# Reshaping an antibody against a FaeA-like protein

The target, a FaeA-like family protein from Enterobacterales: MENRKNSTQPSQTDQVFNVISKLCTVQEMQMAPPPESWPSTRDVAEQCDFTIYKARYLLLKLTDSGLVMVTPSPVKNSLRWYK

The starting antibody Fv: VH: QVQLPESGPRLVKPSETLSLTCSVSGESISPKTNSWTWIRQHPGKGLEWIGNIFYEGDTSYSPSLKTRLTISIDTSKNQFYLRLNSATAADTAVYYCARLTLLKSSDGQVAFAMDVWGQGTTVTVSS VL: DIVMTQSPLSLPVTPGEPASISCRSSQSLDEDDGDTTLDWYLQKPGQSPQLLIYLISNRFSGVPDRFSGSGSGTYFTLKISRVEAEDVGVYYCMQLNHDPFTFGQGTKVEIK

Predicted complex (target, then binder):
């Protein structure tokens, strides 16, 4: 009997978290990378194939849960996100 | 009451830049849950989405306009702007600004909708 | 781009009778665990558009309960159970699931 809870698709929030985690891993080569190099909302949206509106909402939700950090002010005309 | 009056020149010459301002009154333009939208409507035609901007400056543009289009925001003036370069007669339209905001359903689902619209401003591109 | 096709484009109605407007998307708007963002807007004569329905079936604040929305996949419907004179105008569906956001062509509802 198939596990109904473990479908073939993670939740959209999990998808966003996995993408931001992966993007941050690529950037770990730098000690304390500068905020300008942190993933943008568009970087996450493109990897998830979500609109930037959905990606932004889910990233803010993850920030409220303490799983993701966000720049306190805009950086290069975007919010920047870090795990 | 939130209001979104549009303003700018009513007549634009071909090849010049179409520039419009949306002034947000009754609330700050900075809430993270909102996106600020430009929509246009050609004479006798339907609605066309132009693009959006978040307060931090992140934008999304209609692909058909993207190469000529800039949307910008000035949070200190509580305004956002439309610039459309190289105007042609095909850009003649009524231009609306709108607030795109998060709405929640009774089931707890969430999606964006344009819940507040400006009154619209007519721009004619003609010699 | 997702093309949204409305039918009919013109809908003359008699007050007190029902009306139905369909909206068909060129691809499915279904989301696995997400929300299908399909809205309906009304533009009354001489006015700006106003939101009626969001998330397929949710009435916006102040919208009378004679308006209802339904659908899934590629086919969506707005119904007015008993049309009133104030309901005249052009109705638009809009999808916000995929970039770019796209409207239907509009359905003009008028009293005959």
């Amino acid at each position: 009997m198939e596990n109904r809870k473990n479908s073939t698709q993670p939740s959209q929030t999990d998808q966003v978290f996995n993408v931001i985690s992966k993007l941050c891993t690529v950037q770990e080569m730098q000690m304390a990378p500068p905020p300008e190099s942190w993933p943008s909302t568009r970087d996450v949206a493109e990897q998830c194939d979500f609109t930037i509106y959905k990606a932004r909402y889910l990233l803010l939700k993850l920030t409220d849960s303490g799983l993701v950090m966000v720049t306190p002010s805009p950086v290069k005309n975007s919010l920047r996100w870090y795990k | 009451q939130v209001q979104l009056p549009e303003s700018g020149p009513r007549l634009v010459k071909p090849s010049e830049t179409l520039s419009l301002t949306c002034s947000v009154s009754g609330e700050s333009i900075s809430p993270k849950t909102n996106s600020w939208t430009w929509i246009r409507q050609h004479p006798g035609k339907g609605l066309e989405w132009i693009g959006n901007i978040f307060y931090e400056g992140d934008t999304s543009y209609s692909p058909s306009l993207k190469t000529r289009l800039t949307i910008s925001i000035d949070t200190s003036k509580n305004q956002f702007y439309l610039r459309l370069n190289s105007a042609t007669a095909a850009d003649t339209a009524v231009y609306y600004c709108a607030r795109l905001t998060l709405l929640k359903s009774s089931d707890g689902q969430v999606a964006f909708a344009m819940d507040v619209w400006g009154q619209g401003t007519t721009v004619t591109v003609s010699s | 781009d997702i093309v949204m096709t409305q039918s009919p484009l013109s809908l003359p109605v008699t007050p007190g009778e029902p009306a139905s407007i369909s909206c068909r998307s060129s691809q499915s708007l279904d989301e696995d665990d997400g929300d299908t963002t399909l809205d309906w807007y009304l533009q009354k004569p001489g006015q700006s558009p106003q939101l009626l329905i969001y998330l397929i079936s949710n009435r916006f604040s102040g919208v009378p309960d004679r308006f209802s929305g339904s659908g899934s996949g590629t086919y969506f419907t707005l119904k007015i159970s008993r049309v009133e004179a104030e309901d005249v105008g052009v109705y638009y569906c809009m999808q916000l699931n995929h970039d770019p956001f796209t409207f239907g062509q509009g359905t003009k509802v008028e009293i005959k």

The site is a helical face displaying target Tyr53, Lys54, Arg56, Tyr57, Leu60 and Lys61, flanked by Ser11 to Thr13 and a loop that includes Pro74 and Leu79. Antibody residues are labelled heavy-chain or light-chain and numbered sequentially along each chain. All structures and outcomes here are model predictions, and experiments might show something different.

## Mutant 1

Q: Tryptophan goes in place of heavy-chain Leu100 and valine in place of heavy-chain Phe112; both originals rest on target Tyr53. Valine also replaces light-chain Leu96, which has no steady contact. Does this hurt or help predicted binding?

A: It hurts badly. No reliable complex emerges, so the cause is uncertain, though the new sizes may fit poorly around target Tyr53. The starting design stays.

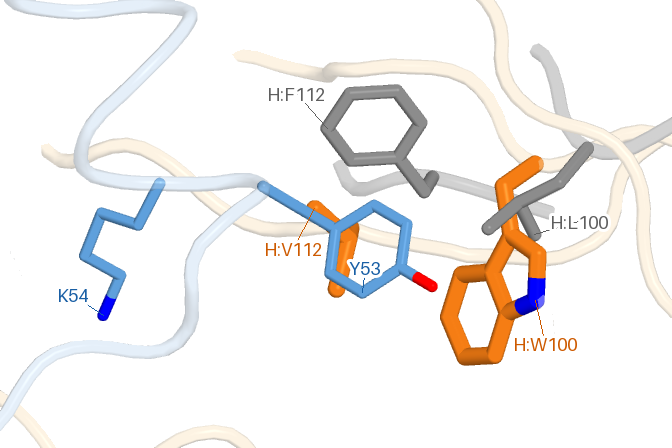
Heavy-chain Val112 and Trp100 near target Tyr53 and Lys54, with old side chains gray, new ones orange and target residues blue. These views use one predicted model apiece and draw its polar contacts as dashes; the discussion ignores those that don't recur across predictions.

## Mutant 2

Q: In the heavy chain, leucine replaces Phe54 (against target Ile52, Tyr53 and Arg56), aspartate replaces Glu56 (salt-bridged to target Arg56), glycine replaces Ser60 (by target Tyr53), and arginine replaces Val110 (on target Tyr57). Would this help or hurt the modelled interaction?

A: Hurt, severely, and the mutant is dropped. The model cannot place it with confidence. Losing an aromatic ring or bringing positive charge to a basic face could be responsible.

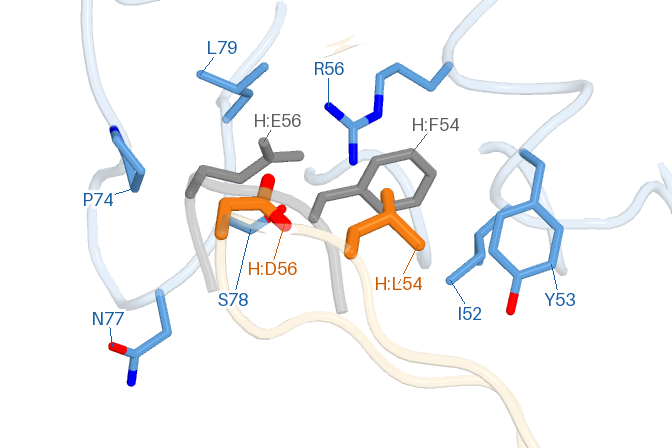
Heavy-chain Asp56 and Leu54 near target Ile52, Tyr53, Arg56 and Leu79.

## Mutant 3

Q: Glutamate replaces heavy-chain Leu100 (on target Tyr53) and leucine replaces heavy-chain Val110 (on target Tyr57). Phenylalanine replaces the non-contacting light-chain Leu96, and glutamate replaces light-chain Asp99, which grazes target Thr51 and Tyr53. Is this a predicted gain, loss or neutral change?

A: A gain, making this the best design so far. The pose shifts. Heavy-chain Glu100 hydrogen-bonds to target Tyr53 and light-chain Glu99 to target Thr51, while light-chain Phe96 only brushes target Tyr53. Heavy-chain Leu110 meets target Lys61 and Asp64, and its backbone bonds to target Tyr57. Longer reach and new polar contacts may help, but no single substitution can take the credit.

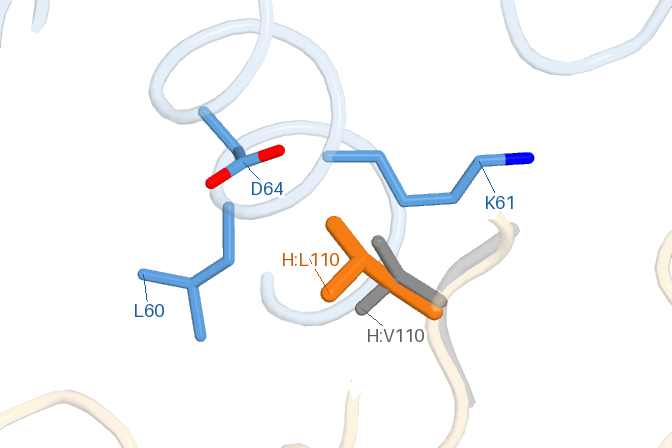
Leucine in place of heavy-chain Val110 near target Leu60, Lys61 and Asp64, with the old binder laid onto the new pose.

## Mutant 4

Q: Glycine replaces heavy-chain Asp58 (against target Ile52), arginine replaces light-chain Glu99 (bonded to target Thr51), and isoleucine replaces light-chain Phe101 (on target Tyr53). In what direction, if any, would predicted binding move?

A: Sharply downward, and nothing is kept. There is no trustworthy pose to inspect, but removing acids and adding arginine plausibly suits this positively charged site poorly.

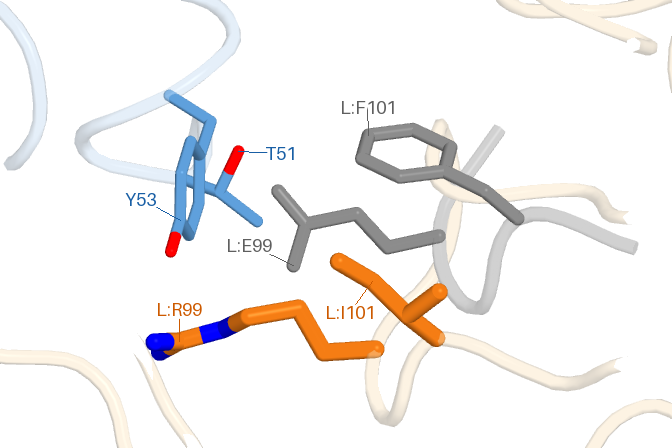
Light-chain Arg99 and Ile101 near target Thr51 and Tyr53.

## Mutant 5

Q: In the heavy chain, aspartate replaces Glu56 (paired with target Arg56), tyrosine replaces Asp58 (against target Ile52), and glutamate replaces Ala111 (grazing target Tyr57). Methionine replaces light-chain Phe101 (on target Tyr53). Does modelled binding weaken or strengthen?

A: It weakens greatly, with no dependable pose, and the mutant is discarded. Like mutant 4, it alters heavy-chain Asp58 and light-chain Phe101, so either may matter.

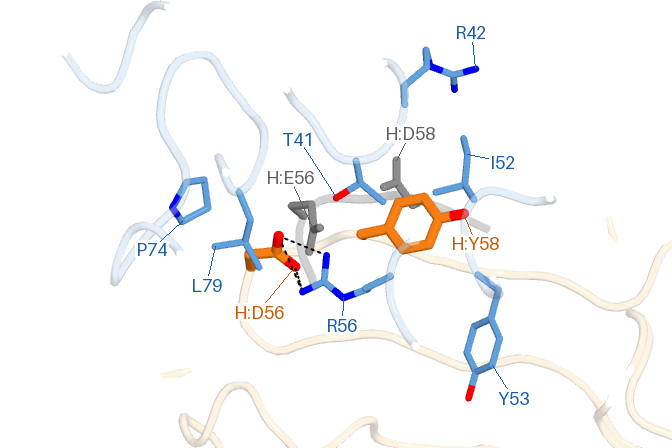
Heavy-chain Asp56 and Tyr58 near target Arg42, Ile52, Arg56 and Leu79.

## Mutant 6

Q: Heavy-chain Glu56 pairs with target Arg56 and touches target Leu79. Does aspartate in its place, alone, hurt or help predicted binding?

A: Neither, and it is not adopted. The shorter acid keeps the salt bridge and adds a hydrogen bond to the backbone of target Leu79, while nearby contacts rearrange. By itself, it probably does not explain mutants 2 and 5.

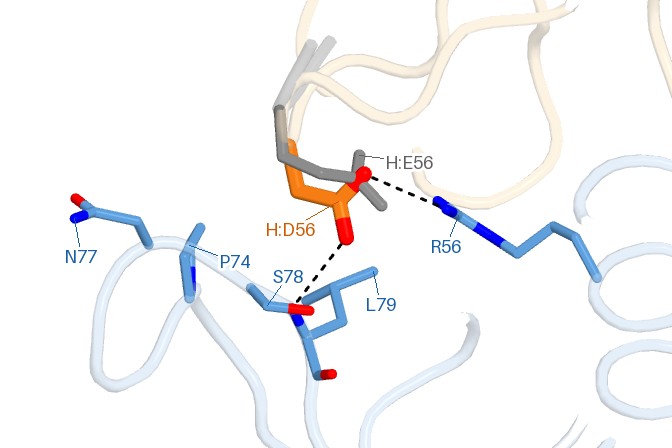
Aspartate in place of heavy-chain Glu56 near target Arg56, Ser78 and Leu79.

## Mutant 7

Q: Tryptophan replaces heavy-chain Phe54 (on target Tyr53 and Arg56), valine replaces heavy-chain Leu102 (on target Tyr57 and Leu60), and glycine replaces light-chain Asp33 (bonded to target Thr13 and Lys61). Would this help or hurt the computed interaction?

A: Hurt, so it is set aside. The tryptophan keeps the old contacts and reaches target Ile52, but the valine scarcely meets target Leu60, and the glycine gives up a hydrogen bond and a salt bridge. The two shortened residues are the likelier causes.

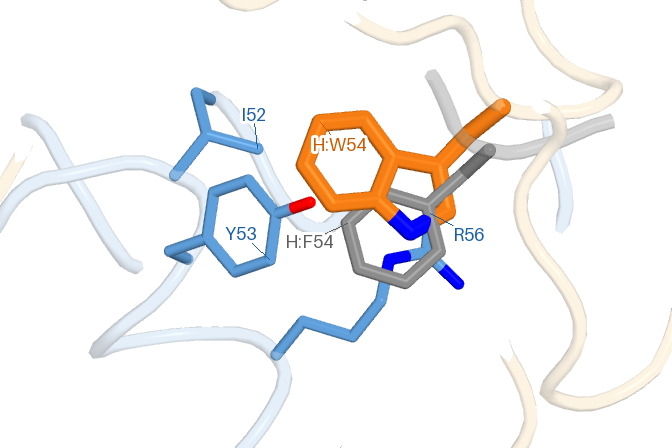
Tryptophan in place of heavy-chain Phe54 near target Ile52, Tyr53 and Arg56.

## Mutant 8

Q: Light-chain Phe96 only brushes target Tyr53. Is glycine in its place a predicted gain, loss or neutral change?

A: A gain, and this becomes the best design so far. The glycine has no steady target contact, but heavy-chain Phe112 now reaches target Leu60. Removing bulk may let the neighbouring loops settle better.

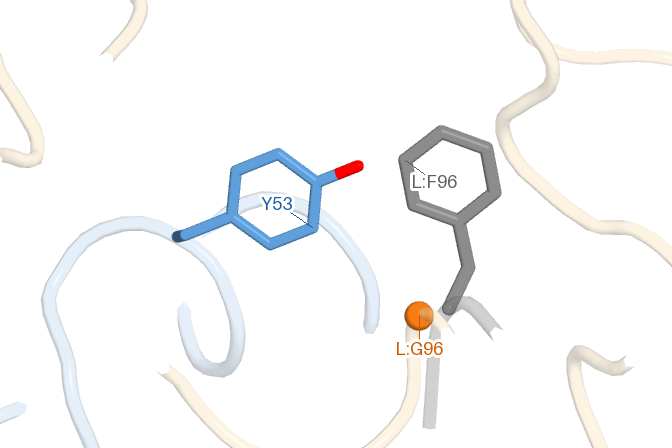
Glycine in place of light-chain Phe96 near target Tyr53.

## Mutant 9

Q: Isoleucine replaces heavy-chain Lys32, which touches target Val70, Pro72 and Leu79 and bonds through its backbone to target Arg56. Aspartate replaces heavy-chain Glu56 (paired with target Arg56), and valine replaces the non-contacting light-chain Gly34. Which way, if any, does predicted binding move?

A: Upward, and all three are carried forward. The isoleucine nestles against target Leu60 and Leu79, the aspartate keeps the salt bridge, and the valine covers target Tyr57. Light-chain residues 31 to 33 gain hydrogen bonds to target Gln12. Since the aspartate alone was neutral, the new hydrophobic side chains are the likelier contributors.

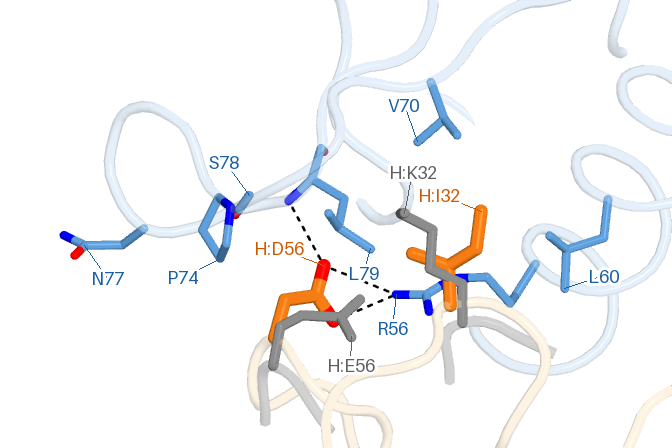
Heavy-chain Ile32 and Asp56 near target Arg56, Leu60, Val70 and Leu79.

## Mutant 10

Q: Leucine replaces heavy-chain Tyr55 (on target Pro74 and Leu79), alanine replaces heavy-chain Glu100 (bonded to target Tyr53), and serine replaces light-chain Asp32 (against target Ser11 and Gln12). Does modelled binding weaken or strengthen?

A: Neither; it holds steady, and nothing is adopted. The leucine retains target Pro74, the serine keeps a backbone bond to target Gln12, and the alanine loses contact. The glutamate's hydrogen bond appears dispensable here.

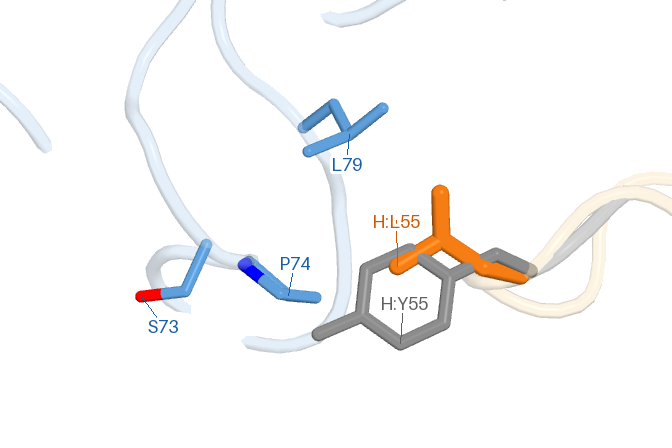
Leucine in place of heavy-chain Tyr55 near target Ser73, Pro74 and Leu79.

## Mutant 11

Q: Leucine again replaces heavy-chain Tyr55 (on target Pro74 and Leu79), and serine light-chain Asp32 (by target Ser11 and Gln12). Asparagine replaces light-chain Asp35, which bonds to target Tyr57 and Lys61. Does this hurt or help predicted binding?

A: Neither, so the best design so far stands. The leucine holds target Pro74 and the serine only skims target Gln12. The asparagine loses the salt bridge but still bonds to target Tyr57, which may suffice.

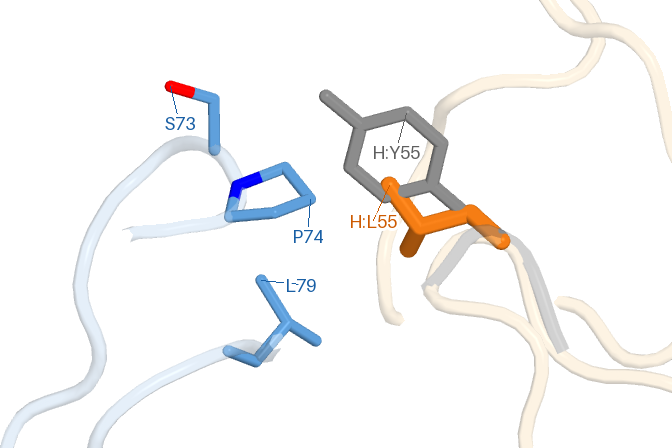
Heavy-chain Leu55, replacing tyrosine, beside target Ser73, Pro74 and Leu79.

## Mutant 12

Q: Would leucine alone in place of heavy-chain Tyr55, which lies on target Pro74 and Leu79, help or hurt the modelled interaction?

A: Neither, really, and tyrosine stays. Contact with target Leu79 goes, but a nonpolar surface against target Pro74 seems enough.

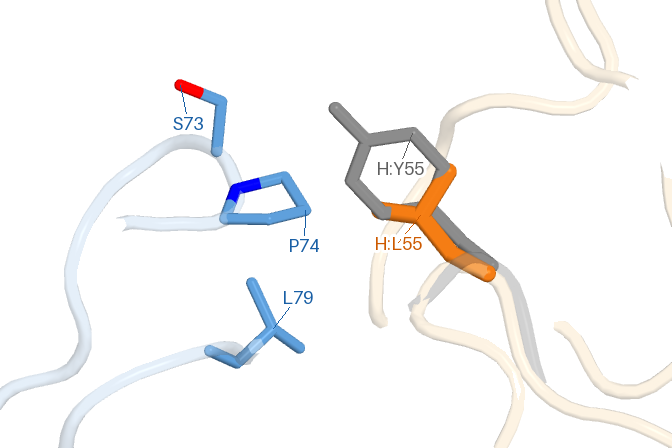
The lone leucine substitution at heavy-chain Tyr55, with target Ser73, Pro74 and Leu79.

## Mutant 13

Q: Light-chain Asp35 hydrogen-bonds to target Tyr57 and pairs with target Lys61. Is asparagine in its place a predicted gain, loss or neutral change?

A: Neutral, and it is not kept. The similarly shaped amide preserves the bonds to target Tyr57, suggesting that the charge adds little.

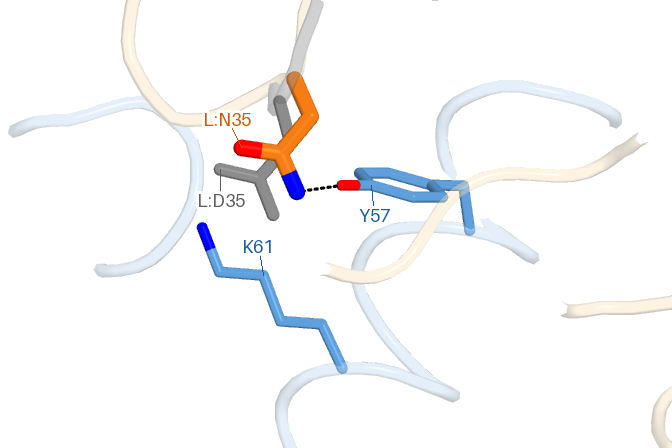
Asparagine in place of light-chain Asp35 near target Tyr57 and Lys61.

## Mutant 14

Q: Alanine replaces heavy-chain Glu100 (bonded to target Tyr53), asparagine replaces light-chain Asp35 (bonded to target Tyr57 and Lys61), and valine replaces the non-contacting light-chain Ile56. In what direction, if any, would computed binding move?

A: It stays put, as does the best design so far. The asparagine still holds target Tyr57, while alanine and valine make no steady contact. The aromatic residues around target Tyr53 may make the glutamate unnecessary.

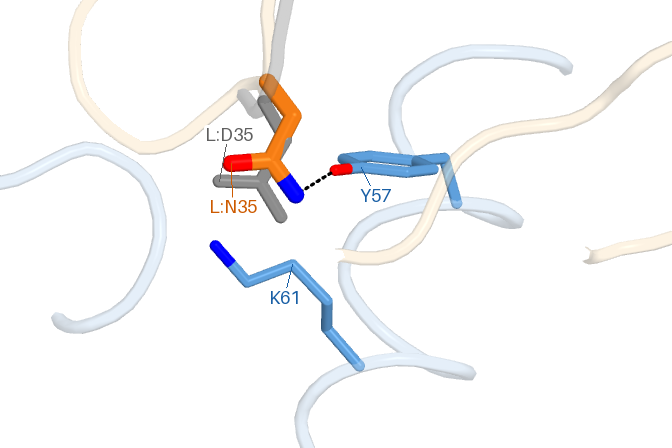
Light-chain Asn35, replacing aspartate, beside target Tyr57 and Lys61.

## Mutant 15

Q: Light-chain Asp32 touches target Ser11 and hydrogen-bonds to target Gln12. Does serine in its place weaken or strengthen predicted binding?

A: Neither, and aspartate remains. The serine keeps only a bond from its own backbone to target Gln12, so this side chain probably contributes little.

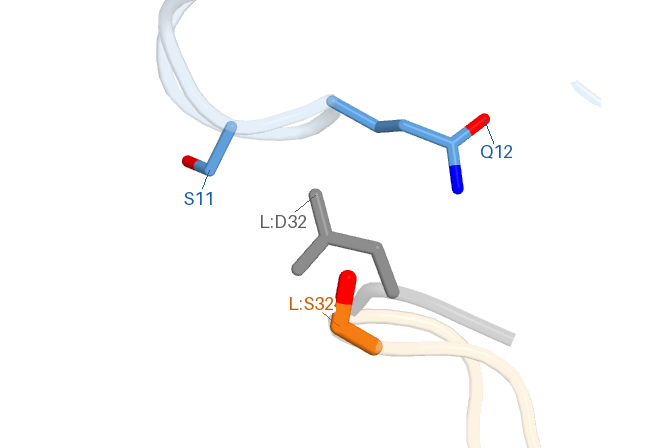
Serine in place of light-chain Asp32 near target Ser11 and Gln12.

## Mutant 16

Q: Light-chain Asp30 has no steady target contact. Does leucine in its place hurt or help predicted binding?

A: Neither, and it is not adopted. The leucine also stays clear of the target, which likely explains the indifference.

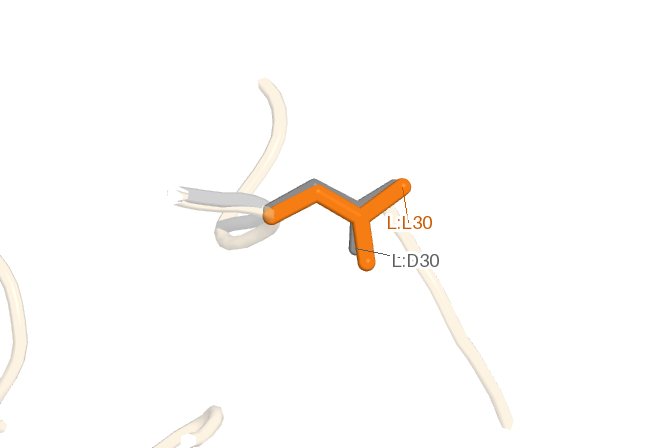
Leucine in place of light-chain Asp30, with no target residue close enough to draw.

## Mutant 17

Q: In the heavy chain, tyrosines replace Asn52 (against target Tyr53) and Asp56 (bonded to target Arg56 and Leu79), leucine replaces Tyr55 (on target Pro74 and Leu79), and phenylalanine replaces Leu110 (by target Tyr57, Lys61 and Asp64). Would this help or hurt the modelled interaction?

A: Hurt, and it is dropped. Heavy-chain Tyr52 bonds to the backbone of target Tyr53 and heavy-chain Phe110 leans on target Tyr57, but heavy-chain Phe54 loses target Tyr53 and heavy-chain Leu55 slips off target Pro74. Heavy-chain Tyr56 meets target Pro74 and Asn77, giving up the salt bridge. That loss, or crowding, may outweigh the new contacts.

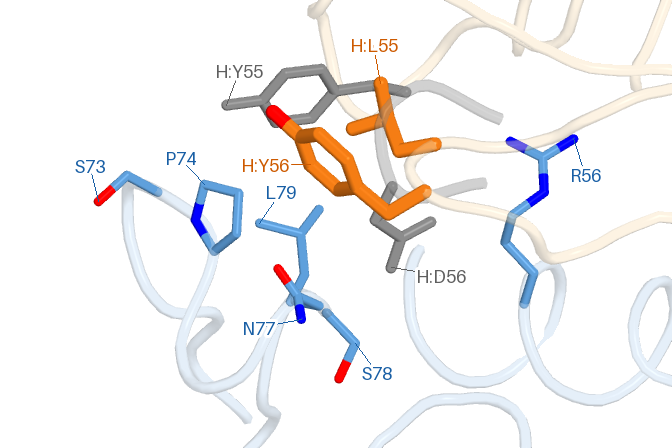
Heavy-chain Tyr56 and Leu55 near target Arg56, Pro74, Asn77 and Leu79.

## What this target wants

Mutant 9 is the best overall, with far better predicted binding than the start and a confidently modelled interface. It carries heavy-chain Ile32, Asp56, Glu100 and Leu110, and light-chain Val34, Gly96 and Glu99.

Its sequence: VH: QVQLPESGPRLVKPSETLSLTCSVSGESISPITNSWTWIRQHPGKGLEWIGNIFYDGDTSYSPSLKTRLTISIDTSKNQFYLRLNSATAADTAVYYCARETLLKSSDGQLAFAMDVWGQGTTVTVSS VL: DIVMTQSPLSLPVTPGEPASISCRSSQSLDEDDVDTTLDWYLQKPGQSPQLLIYLISNRFSGVPDRFSGSGSGTYFTLKISRVEAEDVGVYYCMQGNHEPFTFGQGTKVEIK

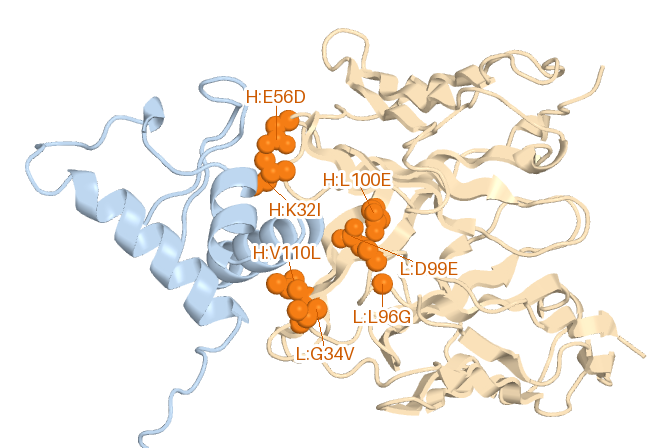
The whole final complex, with the target pale blue, the binder pale orange and side chains that differ from the start as orange spheres.

The predictions favor nonpolar cover over target Tyr53, Tyr57, Leu60 and Leu79. Phenylalanines at heavy-chain 54 and 112 and light-chain 101 surround target Tyr53, while heavy-chain Ile32 and Leu102 and light-chain Val34 cover the rest. At light-chain 96, glycine does better than phenylalanine.

They also favor acids facing the target's basic residues: heavy-chain Asp56 (or glutamate) and Asp58 at target Arg56, and light-chain Glu31 at target Lys54. Light-chain Asp33 bonds to target Ser11 through Thr13, and light-chain Glu99 to target Thr51. Heavy-chain 55 and 100 and light-chain 30, 32 and 35 tolerate the substitutions discussed above, heavy-chain Tyr55 to leucine included.

The patterns to avoid are adding arginine at the interface, removing the acids beside target Arg56, and shrinking the side chains that cover the two target tyrosines. These warnings come from combined substitutions, so each remains an inference.